Tuning a minibinder against a bacterial arginine repressor

The target is the arginine repressor from Bacillota, a DNA-binding protein that regulates arginine metabolism. The site lies along an exposed beta strand, with a helix and a patch of hydrophobic side chains beside it. The starting binder is a 64-residue miniprotein with a helix and three strands. All structures and changes in binding described here are computed, and none has been checked by experiment.

Target sequence: MKAKRHAKILELIQQRPIDTQEELLRSLKEYGYDVTQATVSRDIKELRLIKSLDGSGRYRYTSAKQDMDGISSKFHSLFADAVISIDYAQNILVVKCFAGMANAACAALDSMHWEGVVGTLSGDDTFLIVCRTESHAISLVTELKKLSKK

Starting binder: SRRAREYRISIYPDATEEEAKSVYEIALRILELLEGDFDPERAERRVERSGDRTIIYYRRRRPQ

Structure prediction before any mutation:
């Protein structure tokens, strides 16, 4: 029953923008799941659901995997087109882009959730990503290079 | 050949106050080096909230 409930949660948040636990609870009850708000809160943590801004400008719950598949697809396309190189020094990434593309690429990156990022600076052809630690920077370089290949 | 005169600083929601200050100070220092005569008190500055993020835009001030 838990696995079936989790699958329904993932389906519901994909179909429409749900941005509160109360709305998710109400939707689950409409589909016949007799659950409490405490159960929904636990499900959110276990599924690692996050609130993120979608392409229409509305906040909604997404899964990290689901967010990766949907928003990441648009990000991957933009990033592959925009990025020339990715390097780091200490806890700062340096991302070089084709002229005029850095602000857009950086804004797209900001729409995703990255562990250990505290802020960014972007301009015309370069943006910087400031991480908490060098470890976070190294991990992020690895992830961003996966997204920029091809 | 002055393509971009707008810089964007993004502060992530889980940054501590000290981390946010560090990001901002790093950004301003870099802008000073890039623009040569950059003065944050004289630059066009716009702040907006995008969800939980704080976004700060700096543009080179137009001559008057």
């Amino acid at each position: 029953m838990k696995a079936k409930r989790h699958a329904k949660i993932l389906e519901l948040i994909q179909q429409r923008p749900i941005d509160t636990q109360e709305e998710l609870l109400r939707s689950l009850k409409e589909y016949g799941y007799d659950v409490t708000q405490a159960t929904v809160s636990r499900d959110i943590k276990e599924l690692r659901l996050i609130k993120s801004l979608d392409g229409s400008g509305r906040y909604r719950y997404t899964s990290a995997k689901q967010d990766m598949d949907g928003i990441s697809s648009k990000f991957h396309s933009l990033f592959a087109d925009a990025v020339i190189s990715i390097d780091y020094a200490q806890n700062i990434l340096v991302v070089k882009c084709f002229a005029g593309m850095a602000n857009a690429a950086c804004a797209a990156l900001d729409s995703m959730h990255w562990e250990g990022v505290v802020g960014t600076l972007s301009g015309d052809d370069t943006f910087l990503i400031v991480c908490r630690t060098e470890s976070h920077a190294i991990s992020l370089v690895t992830e961003l290079k996966k997204l920029s290949k091809k | 050949s002055r393509r971009a005169r707008e810089y964007r600083i993004s502060i992530y929601p889980d940054a501590t106050e000290e981390e946010a200050k560090s990001v901002y100070e790093i950004a301003l220092r870099i802008l000073e080096l890039l623009e040569g005569d950059f003065d944050p008190e004289r630059a066009e500055r716009r702040v907006e909230r995008s969800g939980d993020r704080t976004i700060i835009y700096y543009r080179r001030r137009r001559p008057q």

In the starting model, binder residues R8, S10 and Y12 form backbone hydrogen bonds with target residues S122, T120 and V118, extending the target's sheet. The binder's helix lies across target V118, G119, L121 and V130. Each step below mutates the best design so far and is compared with it.

The first step is E19R, and my read is a large loss in predicted affinity. In the binder's helix, E19 rests against target V118 and R132 and forms a salt bridge with R132. With arginine there, the model cannot place the binder reliably. A likely reason is that two positive charges now meet where opposite charges attracted. E19 stays.

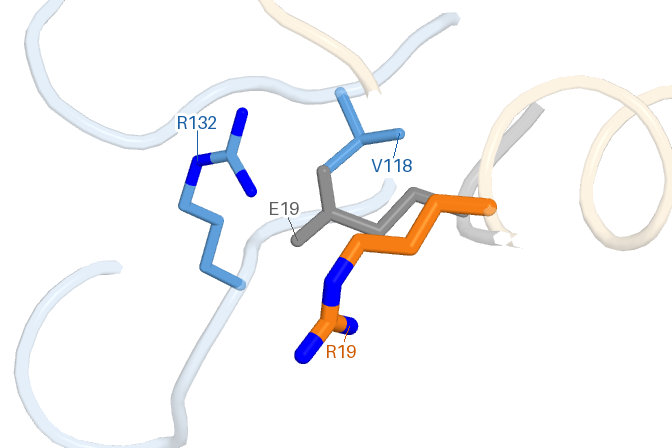
E19R beside target V118 and R132, with the old side chain in gray, the new one in orange and the target's residues in blue. Throughout, dashed lines are the polar contacts of just the one model drawn; the description keeps to bonds found in a majority of the models.

With S10P in place, predicted binding falls sharply. S10, in the binder's first strand, hydrogen bonds to target D110 and pairs its backbone with target T120. The proline variant has no dependable bound arrangement. Proline lacks both the hydroxyl and the backbone NH, and its ring fits poorly within a paired strand, so it probably disrupts the shared sheet. Serine is kept.

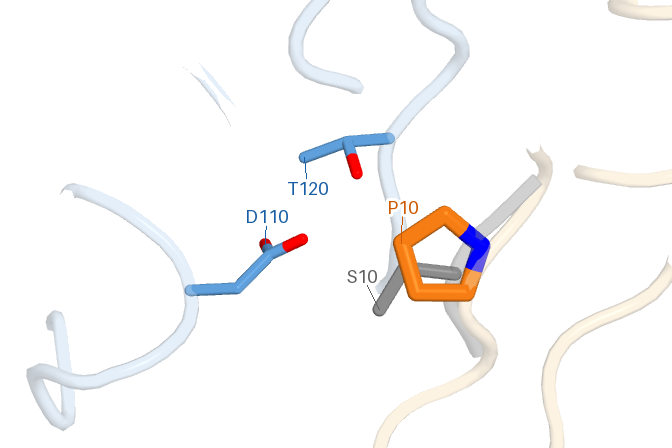
S10P with target D110 and T120.

Assuming the binder acquires D14E, the complex is expected to be about as stable as before. In a binder loop, D14 makes a backbone hydrogen bond and a salt bridge to target R132. The longer glutamate keeps the hydrogen bond but loses the bridge, which suggests that this particular charge pair contributes little. The mutation is not adopted.

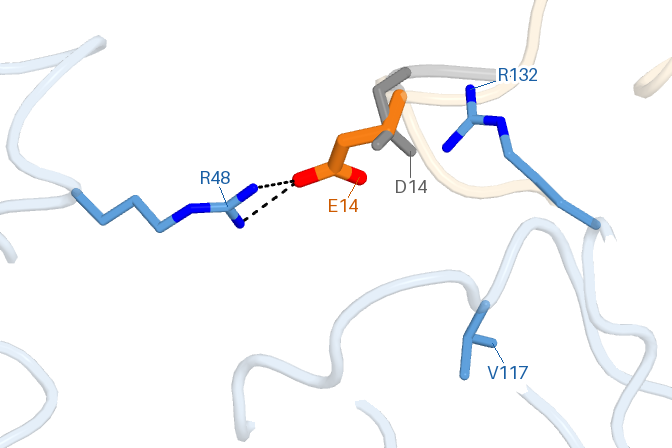
D14E with target R48, V117 and R132.

R8F appears detrimental to predicted binding. R8, in the first strand, lies against target A107 and forms a salt bridge with target D110. Phenylalanine preserves the backbone pairing with target S122 but leans on target N103 instead, while binder I30 picks up a contact with target L128. The new packing apparently cannot make up for the loss of a positive charge beside D110, and R8 remains.

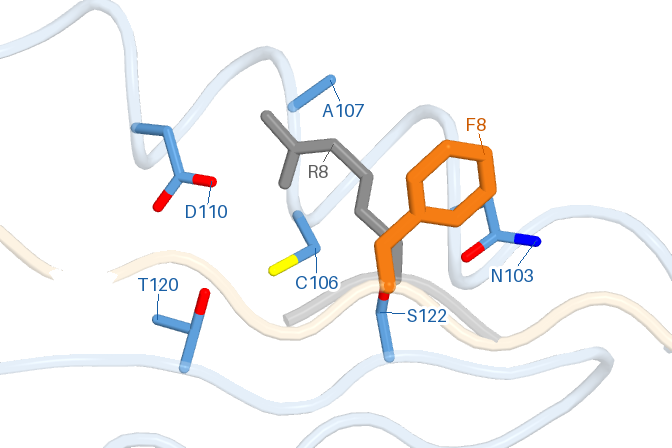
R8F with target N103, A107, D110 and S122.

With E6D, the modeled association seems to improve. E6, also in the first strand, makes only a backbone hydrogen bond to target N103. Aspartate keeps it, hydrogen bonds to target Q15 and Y31, and nestles against Y31, although it also comes near the like charge of target E11. Binder A4 now meets Y31, and binder R46 reaches target Q15 and R16, while binder Y12 and E19 give up some packing. The shorter side chain seems to suit a pose that engages the target's N-terminal helices as well. This becomes the best design so far.

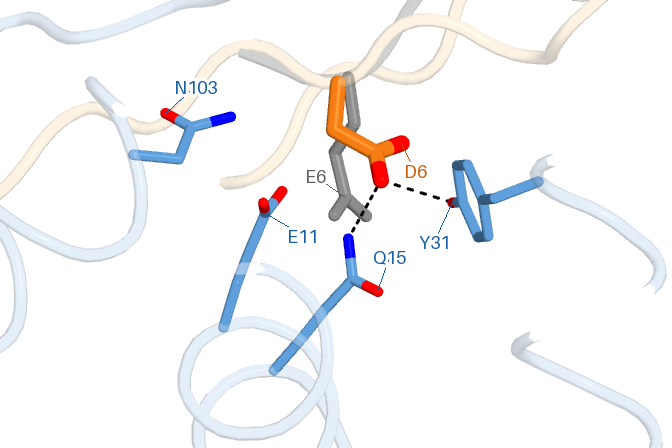
E6D with target E11, Q15, Y31 and N103, the old binder overlaid on the new pose.

My read on R46A is a probable loss in predicted affinity. From the binder's second strand, R46 hydrogen bonds to the backbone of target Q15 and lies along target R16. Alanine holds neither contact. Binder A4 also leaves target Y31, and binder D6 loses its bond to Q15, so the long side chain may help steady this end of the interface. R46 is retained.

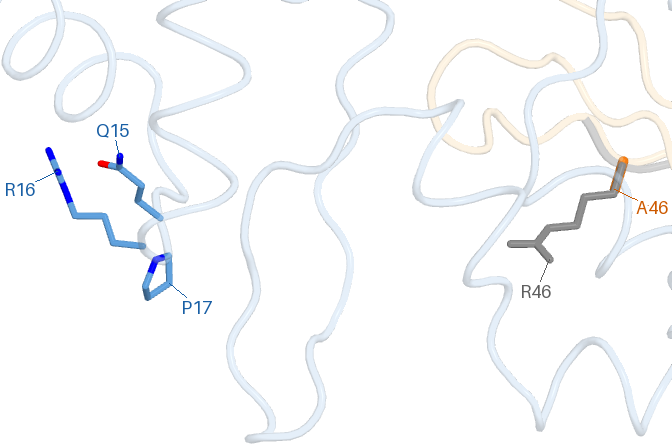
R46A with target Q15, R16 and P17.

With I9H in place, computed binding drops steeply. I9 sits in the pairing strand but only grazes target T120 and L121, and with histidine no convincing complex emerges. Such light contacts do not explain so large an effect. Isoleucine favors strands and may support the binder's own core, which a polar ring could unsettle. I9 stays.

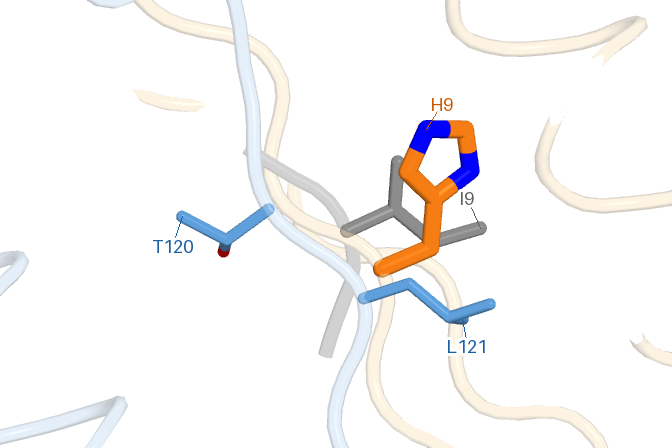
I9H with target T120 and L121.

Assuming the binder acquires both I26F and A27S, the complex is predicted to be more stable. Both lie in the binder's helix. I26 has no lasting contact with the target, whereas phenylalanine reaches the hydrophobic patch of target I92, L128 and V130. Position 27 touches target L121 as either alanine or serine. Elsewhere, binder D14 loses its salt bridge and binder R46 its hydrogen bond. Better coverage of the patch is a plausible explanation, but neither mutation is tested alone, so neither can take the credit. Both are carried forward.

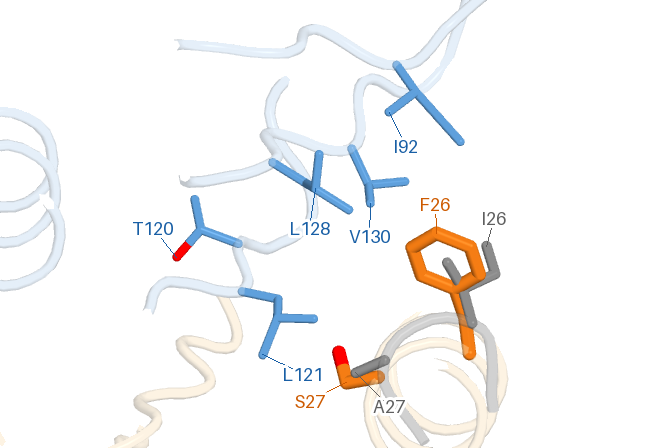
I26F and A27S with target I92, L121, L128 and V130.

Together, Y7M and A15R appear strongly detrimental to predicted binding. Y7, in the binder's first strand, covers target G123, and A15, in a binder loop, touches target V118. After both mutations the binder's placement becomes uncertain. Methionine removes a flat ring from over a glycine, and arginine brings bulk and positive charge near target R132. Either could be responsible, and neither is kept.

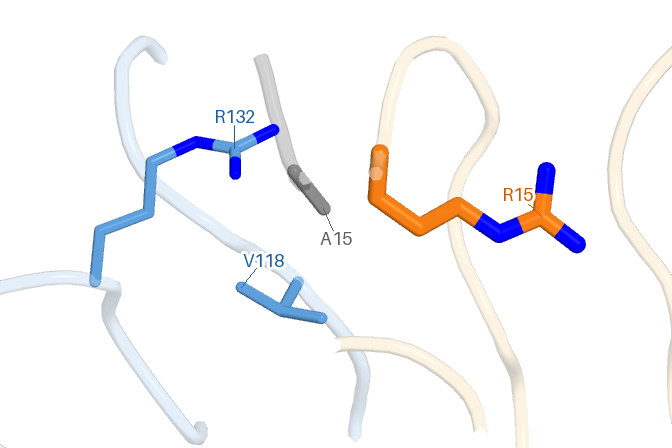
A15R with target V118 and R132.

With D6S, the computed association seems to deteriorate. Serine retains the backbone bond to target N103 and removes the like charge near target E11, but it loses the hydrogen bonds to target Q15 and Y31. Binder A15 also slips off target V118. The hydrogen bonds apparently outweigh any repulsion, so D6 stays.

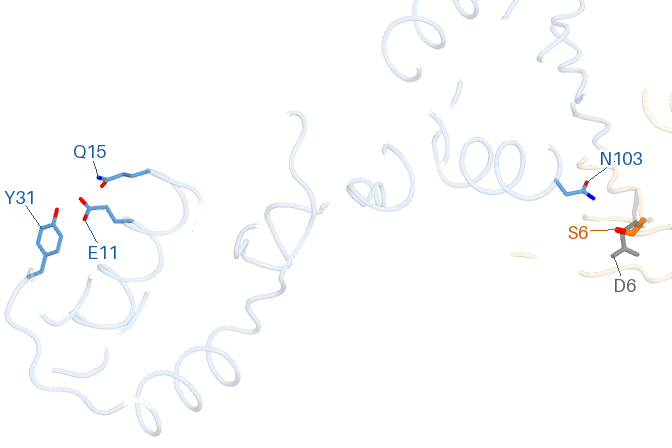
D6S with target E11, Q15, Y31 and N103.

For D6H, my read is a likely loss in predicted affinity. Histidine also keeps only the backbone bond to target N103, and the return of binder D14's salt bridge to target R132 does not compensate. Glutamate, serine and histidine all miss target Q15 and Y31, which suggests that this position needs aspartate's combination of short reach and hydrogen bond acceptors. D6 is again retained.

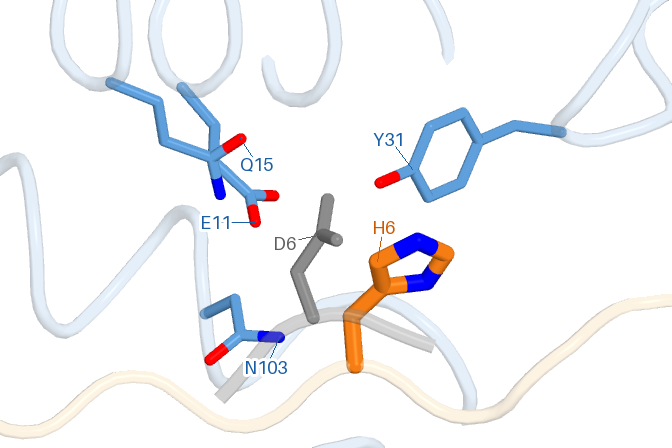
D6H with target E11, Q15, Y31 and N103.

With A4I in place, predicted binding rises. A4, near the start of the binder's first strand, touches only target Y31, while isoleucine reaches target E30 too. Binder R59 also gains hydrogen bonds to target Q15 and Y31. The larger, branched side chain probably covers more of this helical surface while suiting the binder's strand. A4I joins the best design so far.

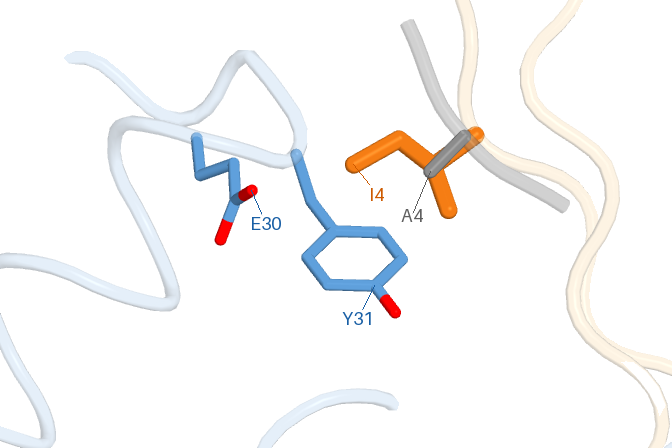
A4I with target E30 and Y31.

Assuming the binder acquires E18R, the modeled complex is about as stable as before. This position in the binder's helix makes no persistent target contact with either side chain. The same charge reversal is predicted to be very costly next door at position 19, so what seems to matter is whether the charge faces a partner. E18 is left in place.

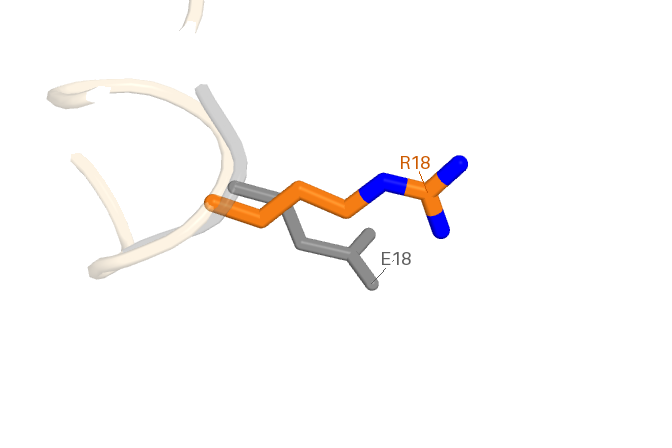
E18R, with no target residue close enough to be drawn.

R3V appears inconsequential for predicted binding. In the binder's N-terminal loop, neither arginine nor valine holds a contact with the target, so exchanging a charge for a small hydrophobic group has little to act on. R3 stays.

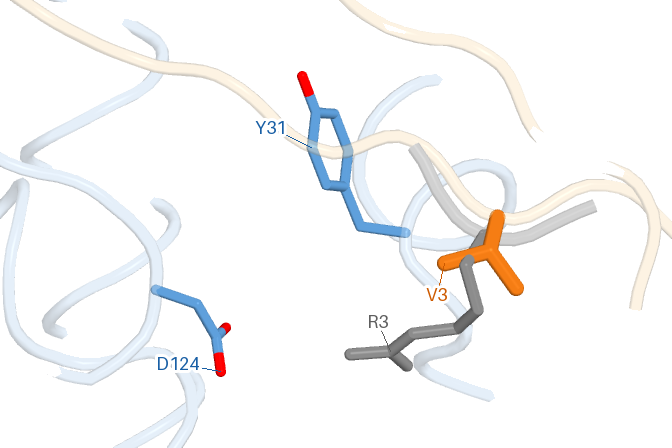
R3V with target Y31 and D124.

With R53M, the predicted association seems to strengthen. R53, in the binder's third strand, hydrogen bonds to the backbone of target D110 and M112. Methionine gives up those bonds and rests against D110. Binder S10 gains hydrogen bonds to target T120 and binder E19 regains its packing against target R132, although binder A15 loses touch with target V118. A flexible, uncharged side chain may let the neighboring strand settle more closely. R53M is carried forward.

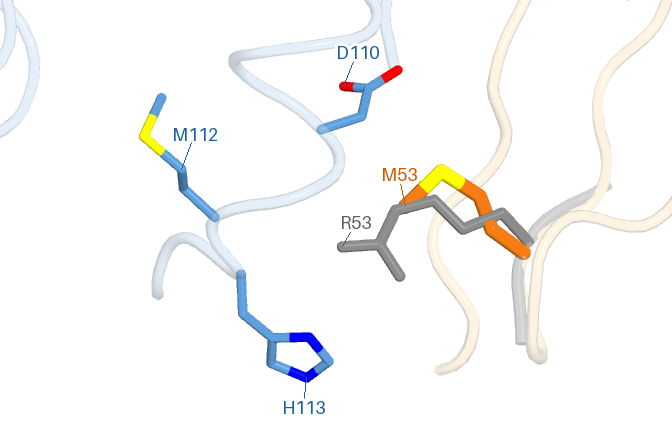
R53M with target D110, M112 and H113.

I read R59W as a probable loss in predicted affinity. R59, also in the third strand, hydrogen bonds to target Q15 and Y31 despite the nearby positive charge of target R16. Tryptophan finds no stable contact. The rigid ring presumably cannot reproduce arginine's reach and hydrogen bonding, and R59 is kept.

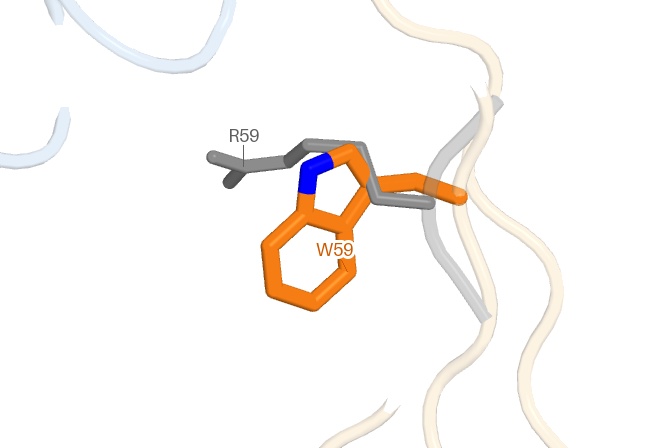
R59W, with the old binder overlaid on the new pose and no target residue close enough to be drawn.

The best design overall carries A4I, E6D, I26F, A27S and R53M. It is predicted to bind far better than the starting design, and its interface is modeled with confidence.

Final binder: SRRIRDYRISIYPDATEEEAKSVYEFSLRILELLEGDFDPERAERRVERSGDMTIIYYRRRRPQ

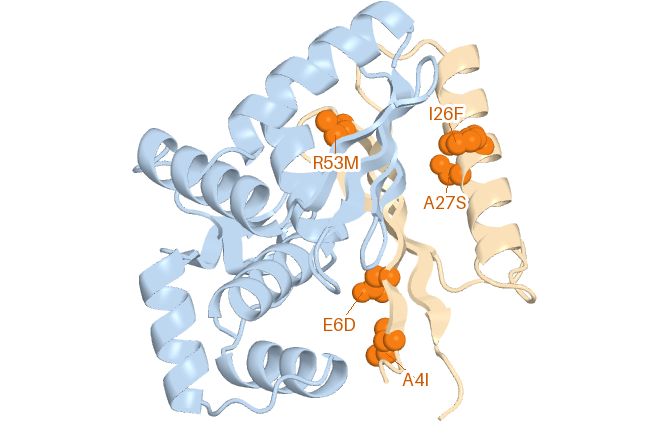
The whole final complex, with the target in pale blue, the binder in pale orange and the side chains that differ from the start as orange spheres.

The predictions favor a binder that pairs an unbroken strand with target V118, T120 and S122 through positions 12, 10 and 8, with isoleucine at 9. Around target D110, they favor arginine at 8 and methionine at 53, alongside hydrogen bonds from S10 and Y12. Target R132 is best met by glutamate at 19. The binder's helix covers the hydrophobic patch with V23, F26 and I30, although F26 is supported only in combination with S27.

At the target's N-terminal helices, the models prefer isoleucine at binder position 4, with aspartate at 6 and arginine at 59 to hydrogen bond to target Q15 and Y31. They disfavor proline at 10, histidine at 9, a positive charge at 19, aromatic replacements for R8 or R59, alanine at 46, and Y7M combined with A15R. Binder positions 3, 14 and 18 tolerate the substitutions tried, with no predicted gain.